The target is the CRISPR system Cms protein Csm2 from *Rhodothermus*, and the binder is a nanobody.

Target sequence: MNIPGDLAKLKPEEIDSLANEMGRKYAQNVKTAQVRNVFAHINRMRTRMRRGQGIGPEMRRDLVMLKPRLAYAGGRQKEVRPMSDDLRQAVDAVLNSQNFEQALRNFFDLVEAIVAYHKYHGGTDN

Starting nanobody: QVQLVESGGGLVQVGGSLRLSCVVSGSISRLYIMGWYRQAPGKRREMVADIGIGGDTKYAGSVKGRFTISRDNAKKTSYLQMNNVKPEDTGVYYCRLISWDIYWGQGTQVTVSS

The two are predicted to dock like this:
Amino acid sequence: MNIPGDLAKLKPEEIDSLANEMGRKYAQNVKTAQVRNVFAHINRMRTRMRRGQGIGPEMRRDLVMLKPRLAYAGGRQKEVRPMSDDLRQAVDAVLNSQNFEQALRNFFDLVEAIVAYHKYHGGTDN
Amino acid sequence: QVQLVESGGGLVQVGGSLRLSCVVSGSISRLYIMGWYRQAPGKRREMVADIGIGGDTKYAGSVKGRFTISRDNAKKTSYLQMNNVKPEDTGVYYCRLISWDIYWGQGTQVTVSS
């Protein structure tokens, strides 16, 4: 996947396009339950930010600790590894960003869109 | 809580037109995929049309060229324009929204009469 080195630089249309491509790729080999298991912790982080807790000092630590969590998921299931590797690259693109807040917001938008497109491309029969 | 409310269903003559609307209410992120599905009596619910976050569309072969899906993000509304309707288009039409979760409306009846 072509994830930029600084996630803050993604425009909304680029987030949509990237998420669509990633969702389509993952739908080939990763089941809905596996996606939700990997993304559950990220969704809790997103929810905490949106409920007005904002981006506090804990958020950066939580993001750093997400990396070993993703590596573990990819290590347990080979079909998940490409997705976990992509997500770890996205995490680094947030941590290395010149605008951490915008990069983090784009990360959560990207993840949410990937989940939506994965379901869309996964061929769920309603 | 997110709710989807369909409207615009009813009786339409073969060859006629009908426009369905689906209004999204409640607290939801801006990143969602909209779709329309339909179910005839005794049959499985089937995809009719989908519209992605960025506006890309996909249609079932049986409606391609006759139906058009669109969305108005400011109004949180999806539309299904049904033209040149056929008897096989009769059924309950459901709005579907995909975000982190999948949401369905309660449906609106479309009946095509000769």

Residues are numbered sequentially along each chain shown. Both the structures and the verdicts on whether a mutation strengthens, weakens or preserves binding come from computation, not from measurement.

The first trial applies K58P in CDR2, and with it binding to the target is presumably reduced. In the starting design, K58 of the binder only just reaches Y120 of the target, so little direct contact is at stake. The modelled complex with P58 does not settle into a reliable arrangement, so no replacement contact can be read from it. Proline restricts the backbone, and that may disturb the loop more than losing the lysine does. The starting design remains the current lead.

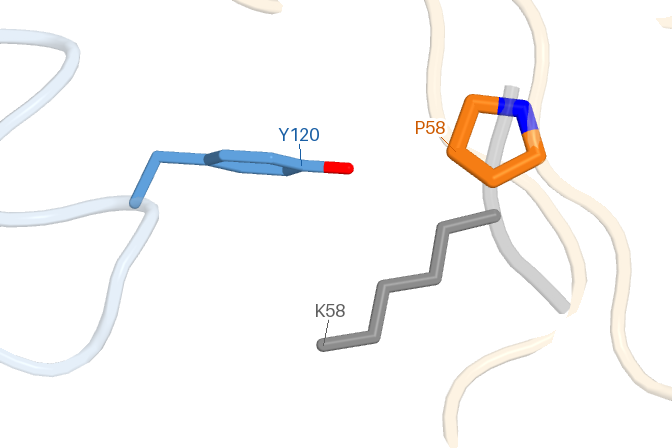
Close-up of K58P, with the old side chain in gray, the new one in orange and target residue Y120 in blue. These views use one predicted model apiece and draw its polar contacts as dashes; the text counts only contacts that most of the models share.

Introduce G54V in CDR2 and W100I in CDR3 together, and what you get is a steep decline in predicted binding. In the lead, the backbone of G54 hydrogen-bonds to D16 of the target. W100 lies across F39, N43, V111, E112 and V115, while its backbone hydrogen-bonds to R36 and K119. With both mutations in place the model finds no dependable pose. Isoleucine is smaller than tryptophan and not aromatic, so it probably fills this broad site poorly, but the trial cannot divide the blame between the two changes. The lead is unchanged.

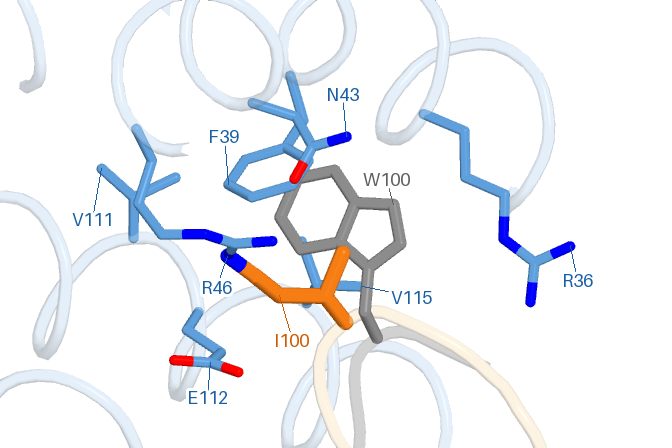
Close-up of W100I, with target residues R36, F39, N43, R46, V111, E112 and V115.

Next to the current lead, the variant carrying G52L and I53F, neighbours in CDR2, is predicted to bind the target better. G52 has only a marginal contact with Y117 of the target; L52 packs against both Y117 and Y120. I53 touches D16, A113 and Y117 and makes a backbone hydrogen bond to Y117, whereas F53 keeps only D16. Elsewhere, the binder's Y32 gains a hydrogen bond to the backbone of D109 and packing on E112 and A113, while L31 loses its packing on D109 and G54 its hydrogen bond to D16. A plausible reason is the added nonpolar surface facing the target's tyrosines, though the two mutations are not separated. This double mutant becomes the current lead.

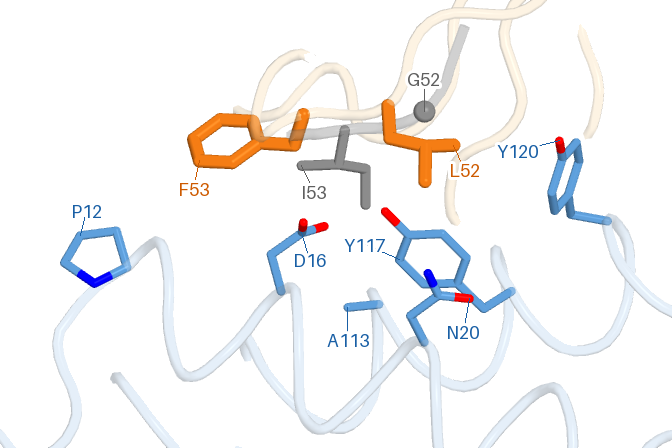
Close-up of G52L and I53F, with target residues P12, D16, N20, A113, Y117 and Y120.

Flagging Y32N with I33M, side by side in CDR1: probably looser than the current lead. Y32 of the lead hydrogen-bonds to the backbone of D109 and packs on E112, A113 and A116; N32 keeps only the two alanines. I33 packs on A116, Y117 and Y120; M33 keeps only Y120. R30 of the binder exchanges its salt bridge with D109 for one with D16, and G54 regains its backbone hydrogen bond to D16, but W100 loses the one to K119. The lost packing around the target's helical surface likely outweighs those gains, with the share of each mutation unknown. The lead stays as it was.

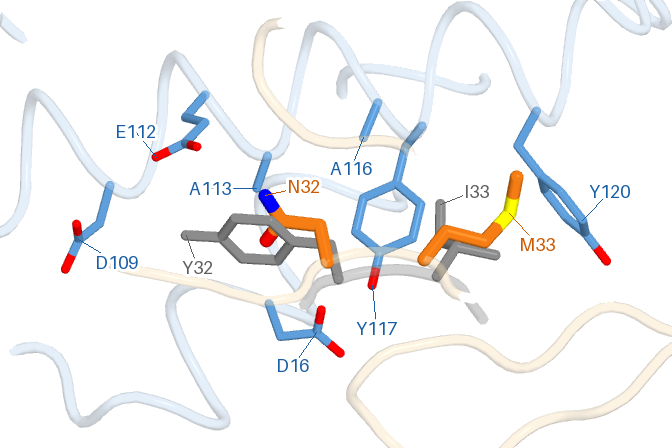
Close-up of Y32N and I33M, with target residues D16, D109, E112, A113, A116, Y117 and Y120.

It is the variant with I33F in CDR1 and R96F in CDR3 whose binding is assessed next, and that binding is predicted to be far weaker than that of the current lead. I33 sits against A116, Y117 and Y120 of the target, while R96 merely grazes Y120. Neither new phenylalanine can be placed with confidence. Two bulky aromatic rings may be too much for this area, but the pair alone does not show which one matters. Neither mutation is kept.

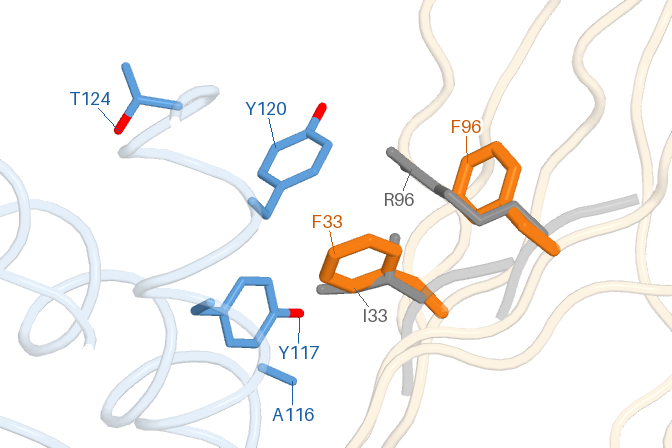
Close-up of I33F and R96F, with target residues A116, Y117, Y120 and T124.

With L52Q in CDR2 and S99I in CDR3 applied, binding to the target is presumably reduced. Q52 gains a hydrogen bond to N20 of the target and still packs on Y117, but loses Y120. S99 hydrogen-bonds to E112 in the lead; I99 only skims E112, V115 and A116. The binder's Y32 also loses its contacts with D109, E112 and A113, although S29 and L31 pick up some packing. Isoleucine cannot replace the serine's side-chain hydrogen bond, which may contribute, yet the two mutations remain entangled. The lead is retained.

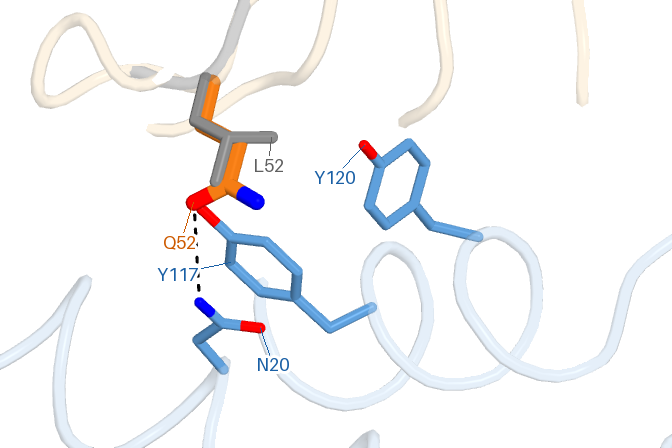
Close-up of L52Q, with target residues N20, Y117 and Y120.

Introduce R30K in CDR1 and what you get is no real shift in predicted binding. R30 forms a salt bridge with D109 of the target, and K30 forms one with the same residue. Both side chains are long and positively charged, which probably explains why the swap is tolerated. The lead keeps its arginine.

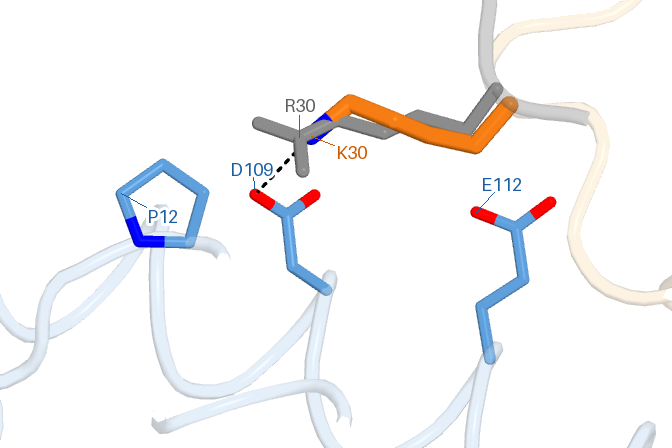
Close-up of R30K, with target residues P12, D109 and E112.

Next to the current lead, the variant with I33E in CDR1 and L52M in CDR2 is predicted to bind the target much worse. I33 packs on A116, Y117 and Y120, and L52 shares the two tyrosines. No reliable pose emerges for the double mutant. A negative charge in place of a nonpolar side chain is a likely source of trouble at position 33, though L52M is not tested by itself. The lead does not change.

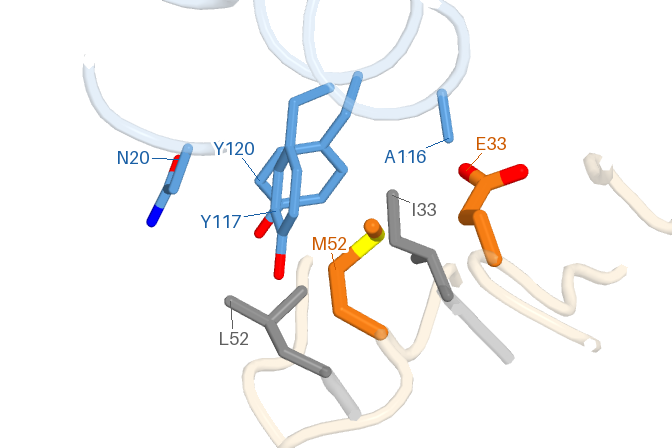
Close-up of I33E and L52M, with target residues N20, A116, Y117 and Y120.

Flagging I102V in CDR3: probably indistinguishable from the current lead. I102 packs on K119 of the target, and V102 does the same. Valine is slightly smaller but equally nonpolar, and that seems to be enough here. The isoleucine stays.

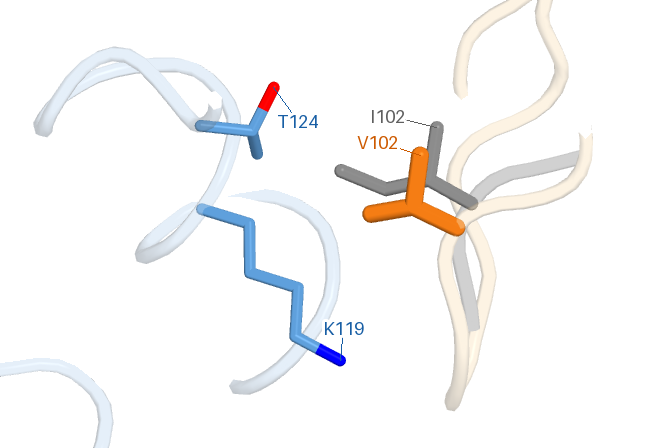
Close-up of I102V, with target residues K119 and T124.

It is the W100H variant, altered in CDR3, whose binding is assessed here, and that binding is predicted to be weaker than that of the current lead. W100 packs on N43, V111, E112 and V115 of the target and makes a backbone hydrogen bond to K119. H100 has only slight contact with E112 and K119. Y32 gains a hydrogen bond to E112, but S99 loses its own. Histidine is smaller and more polar, so it probably cannot cover the nonpolar patch that tryptophan fills. As this mutation stands alone, the predicted loss belongs to it. W100 remains in the lead.

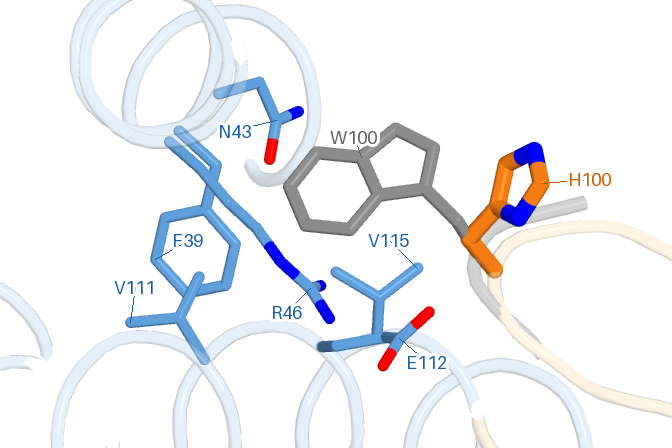
Close-up of W100H, with target residues F39, N43, R46, V111, E112 and V115.

With L31A applied in CDR1, binding to the target is presumably enhanced. L31 has no lasting contact with the target in the current lead, and A31 has none either. The one recorded gain is next door but one, where S29 of the binder adds a hydrogen bond to D109. Trimming an unused nonpolar side chain may cost little, but the contacts only partly account for the improvement. L31A is carried forward, making a new current lead.

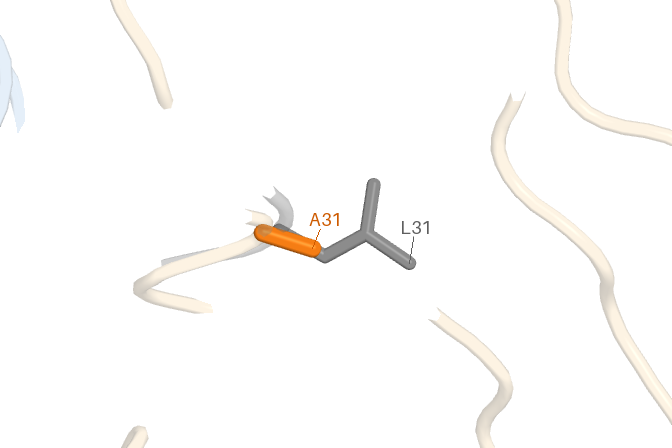
Close-up of L31A, where no target residue lies close enough to be drawn.

Introduce I33F by itself and what you get is a severe decline in predicted binding. In CDR1 of the lead, I33 still packs on A116, Y117 and Y120 of the target. F33 yields no trustworthy pose, just as when it was paired with R96F, so I33F alone is enough to cause a large predicted loss. The larger aromatic ring probably does not fit where isoleucine does. The lead keeps I33.

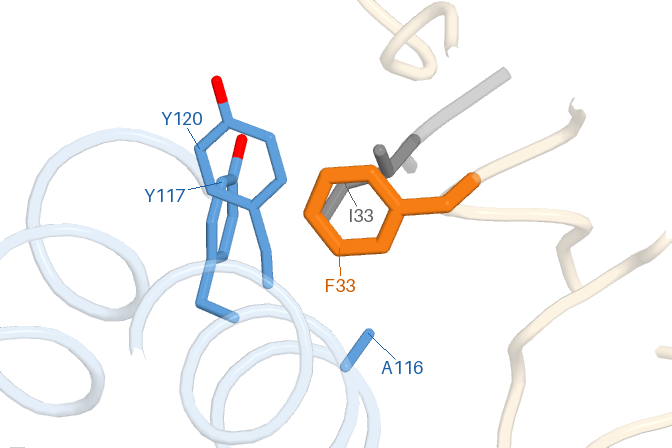
Close-up of I33F, with target residues A116, Y117 and Y120.

Next to the current lead, the G54F variant is predicted to bind the target about equally well. G54, in CDR2, has a faint contact with D16 of the target; F54 packs on P12, E13 and D16. Y32 also gains a hydrogen bond to E112 and packing on A116. Against that, S29 loses its hydrogen bond to D109, and R30 loses both its salt bridge with D109 and its packing on P12. The new aromatic surface and the lost polar contacts may roughly cancel. The lead is not replaced.

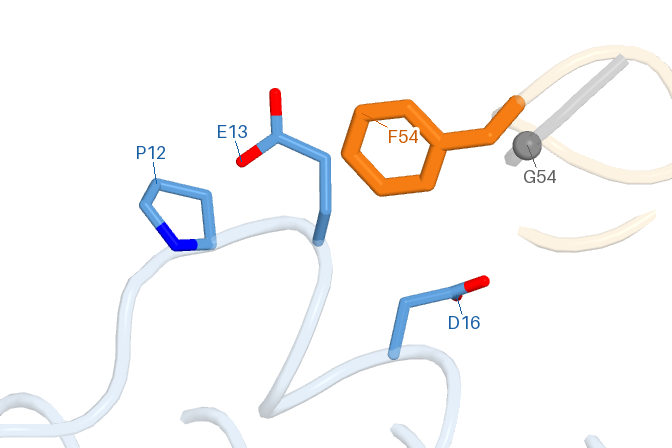
Close-up of G54F, with target residues P12, E13 and D16.

Flagging S29R in CDR1 with L52I in CDR2: probably on a par with the current lead. S29 hydrogen-bonds to D109 and E112 of the target; R29 instead packs on D109 and forms a salt bridge with it. I52 keeps the packing of L52 on Y117 and Y120. G54 regains its backbone hydrogen bond to D16, and K58 now packs on Y120. Opposite charges suit R29 and D109, and isoleucine resembles leucine, so a neutral result for the pair is reasonable. Neither mutation enters the lead.

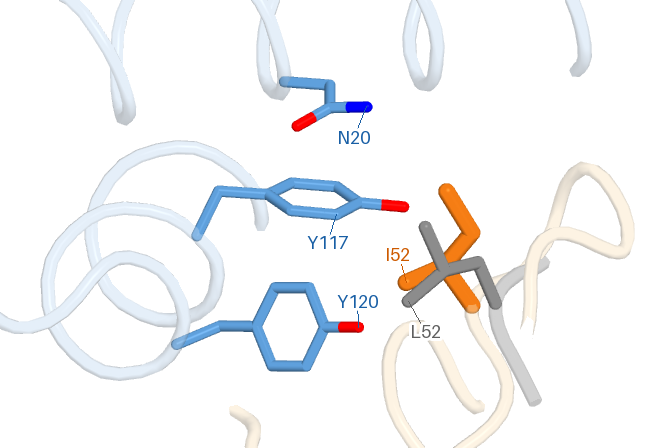
Close-up of L52I, with target residues N20, Y117 and Y120.

It is the S29A variant, changed in CDR1, whose binding comes next, and that binding is predicted to be on par with that of the current lead. S29 hydrogen-bonds to D109 and E112 of the target, while A29 has only weak contact with R50 and D109. Alanine's side chain cannot form hydrogen bonds, so those made by serine probably add little overall. The lead keeps its serine.

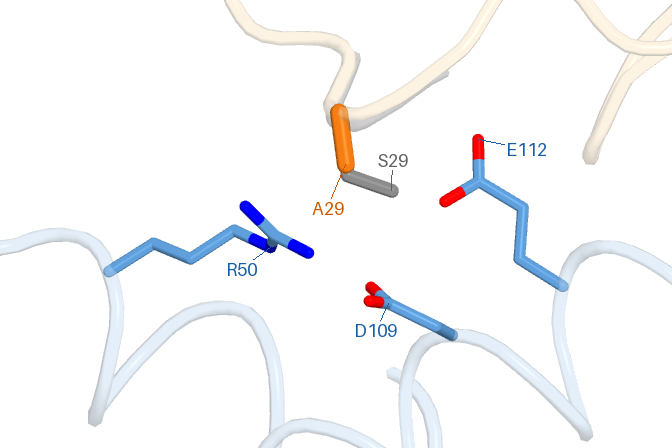
Close-up of S29A, with target residues R50, D109 and E112.

With S27T applied at the start of CDR1, binding to the target is presumably maintained. S27 comes only marginally near R50 of the target, and T27 forms a hydrogen bond with it. Both side chains carry a hydroxyl group, and the extra bond appears to bring no clear benefit. The lead stands.

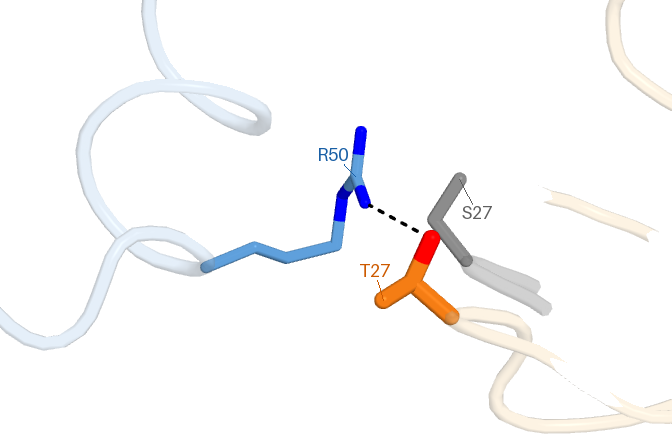
Close-up of S27T, with target residue R50.

Introduce D101Y in CDR3 and what you get is an improvement in predicted binding. D101 forms a salt bridge with R36 of the target, which Y101 gives up for slight contact with N43 and K119. Elsewhere, S27 gains hydrogen bonds to R46 and R50, and W100 exchanges packing on F39 for packing on I42. The salt bridge is evidently dispensable in the model, but the contacts do not clearly show why tyrosine does better. D101Y is carried forward.

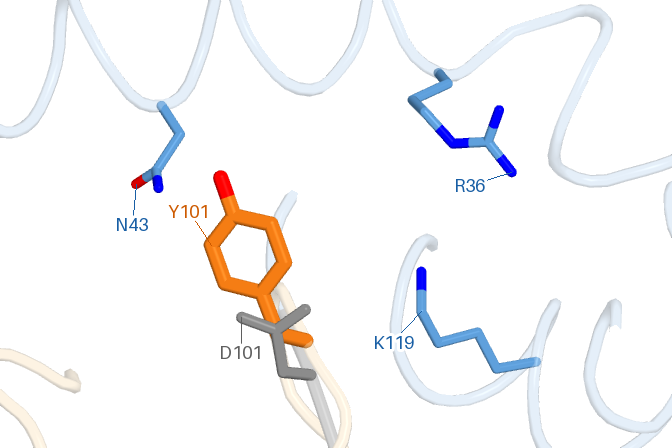
Close-up of D101Y, with target residues R36, N43 and K119.

That was the last trial, and the design it leaves is the overall best. It carries G52L, I53F, L31A and D101Y, and its binding is predicted to be far stronger than that of the starting nanobody.

Final nanobody: QVQLVESGGGLVQVGGSLRLSCVVSGSISRAYIMGWYRQAPGKRREMVADILFGGDTKYAGSVKGRFTISRDNAKKTSYLQMNNVKPEDTGVYYCRLISWYIYWGQGTQVTVSS

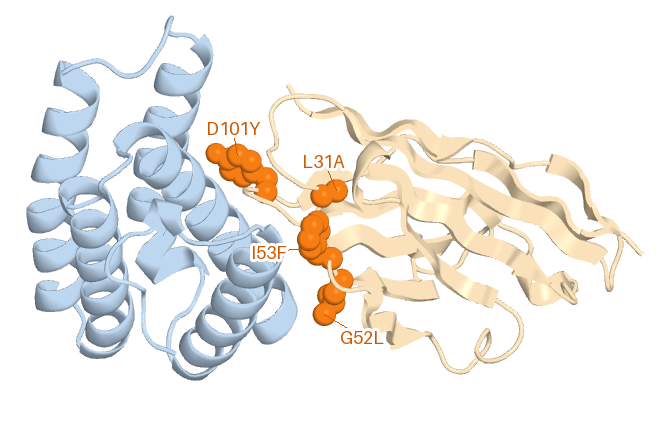
The whole final complex, with the target in pale blue, the binder in pale orange and the side chains that differ from the start shown as orange spheres.

For this target, the predictions favor a nonpolar centre with polar contacts around it. W100 is the broadest anchor, lying over I42, N43, V111, E112 and V115 of the target. Position 100 wants a large aromatic side chain: histidine alone is predicted to weaken binding, and isoleucine appears in a pair that fares far worse. I33, against A116, Y117 and Y120, is the most sensitive position tested. Isoleucine suits it, phenylalanine alone is strongly disfavored, and methionine and glutamate both occur in losing pairs.

Position 52 favors a branched nonpolar side chain facing Y117 and Y120. Leucine arrives in an improving pair and isoleucine in a neutral one; glutamine and methionine occur only in losing pairs, so their own effects remain open. F53 comes with L52, and its separate value is unknown.

Around this centre, position 30 wants a positive charge opposite D109, supplied equally well by arginine or lysine. Position 102 accepts isoleucine or valine beside K119. Position 29 is forgiving, since even alanine is predicted to hold binding steady. Alanine is favored over leucine at position 31, and tyrosine over aspartate at 101, though the contacts explain neither preference fully. Position 54 tolerates phenylalanine, while valine there is tested only within a losing pair. The things to avoid are bulk or charge at position 33, a smaller side chain in place of W100, and proline at position 58.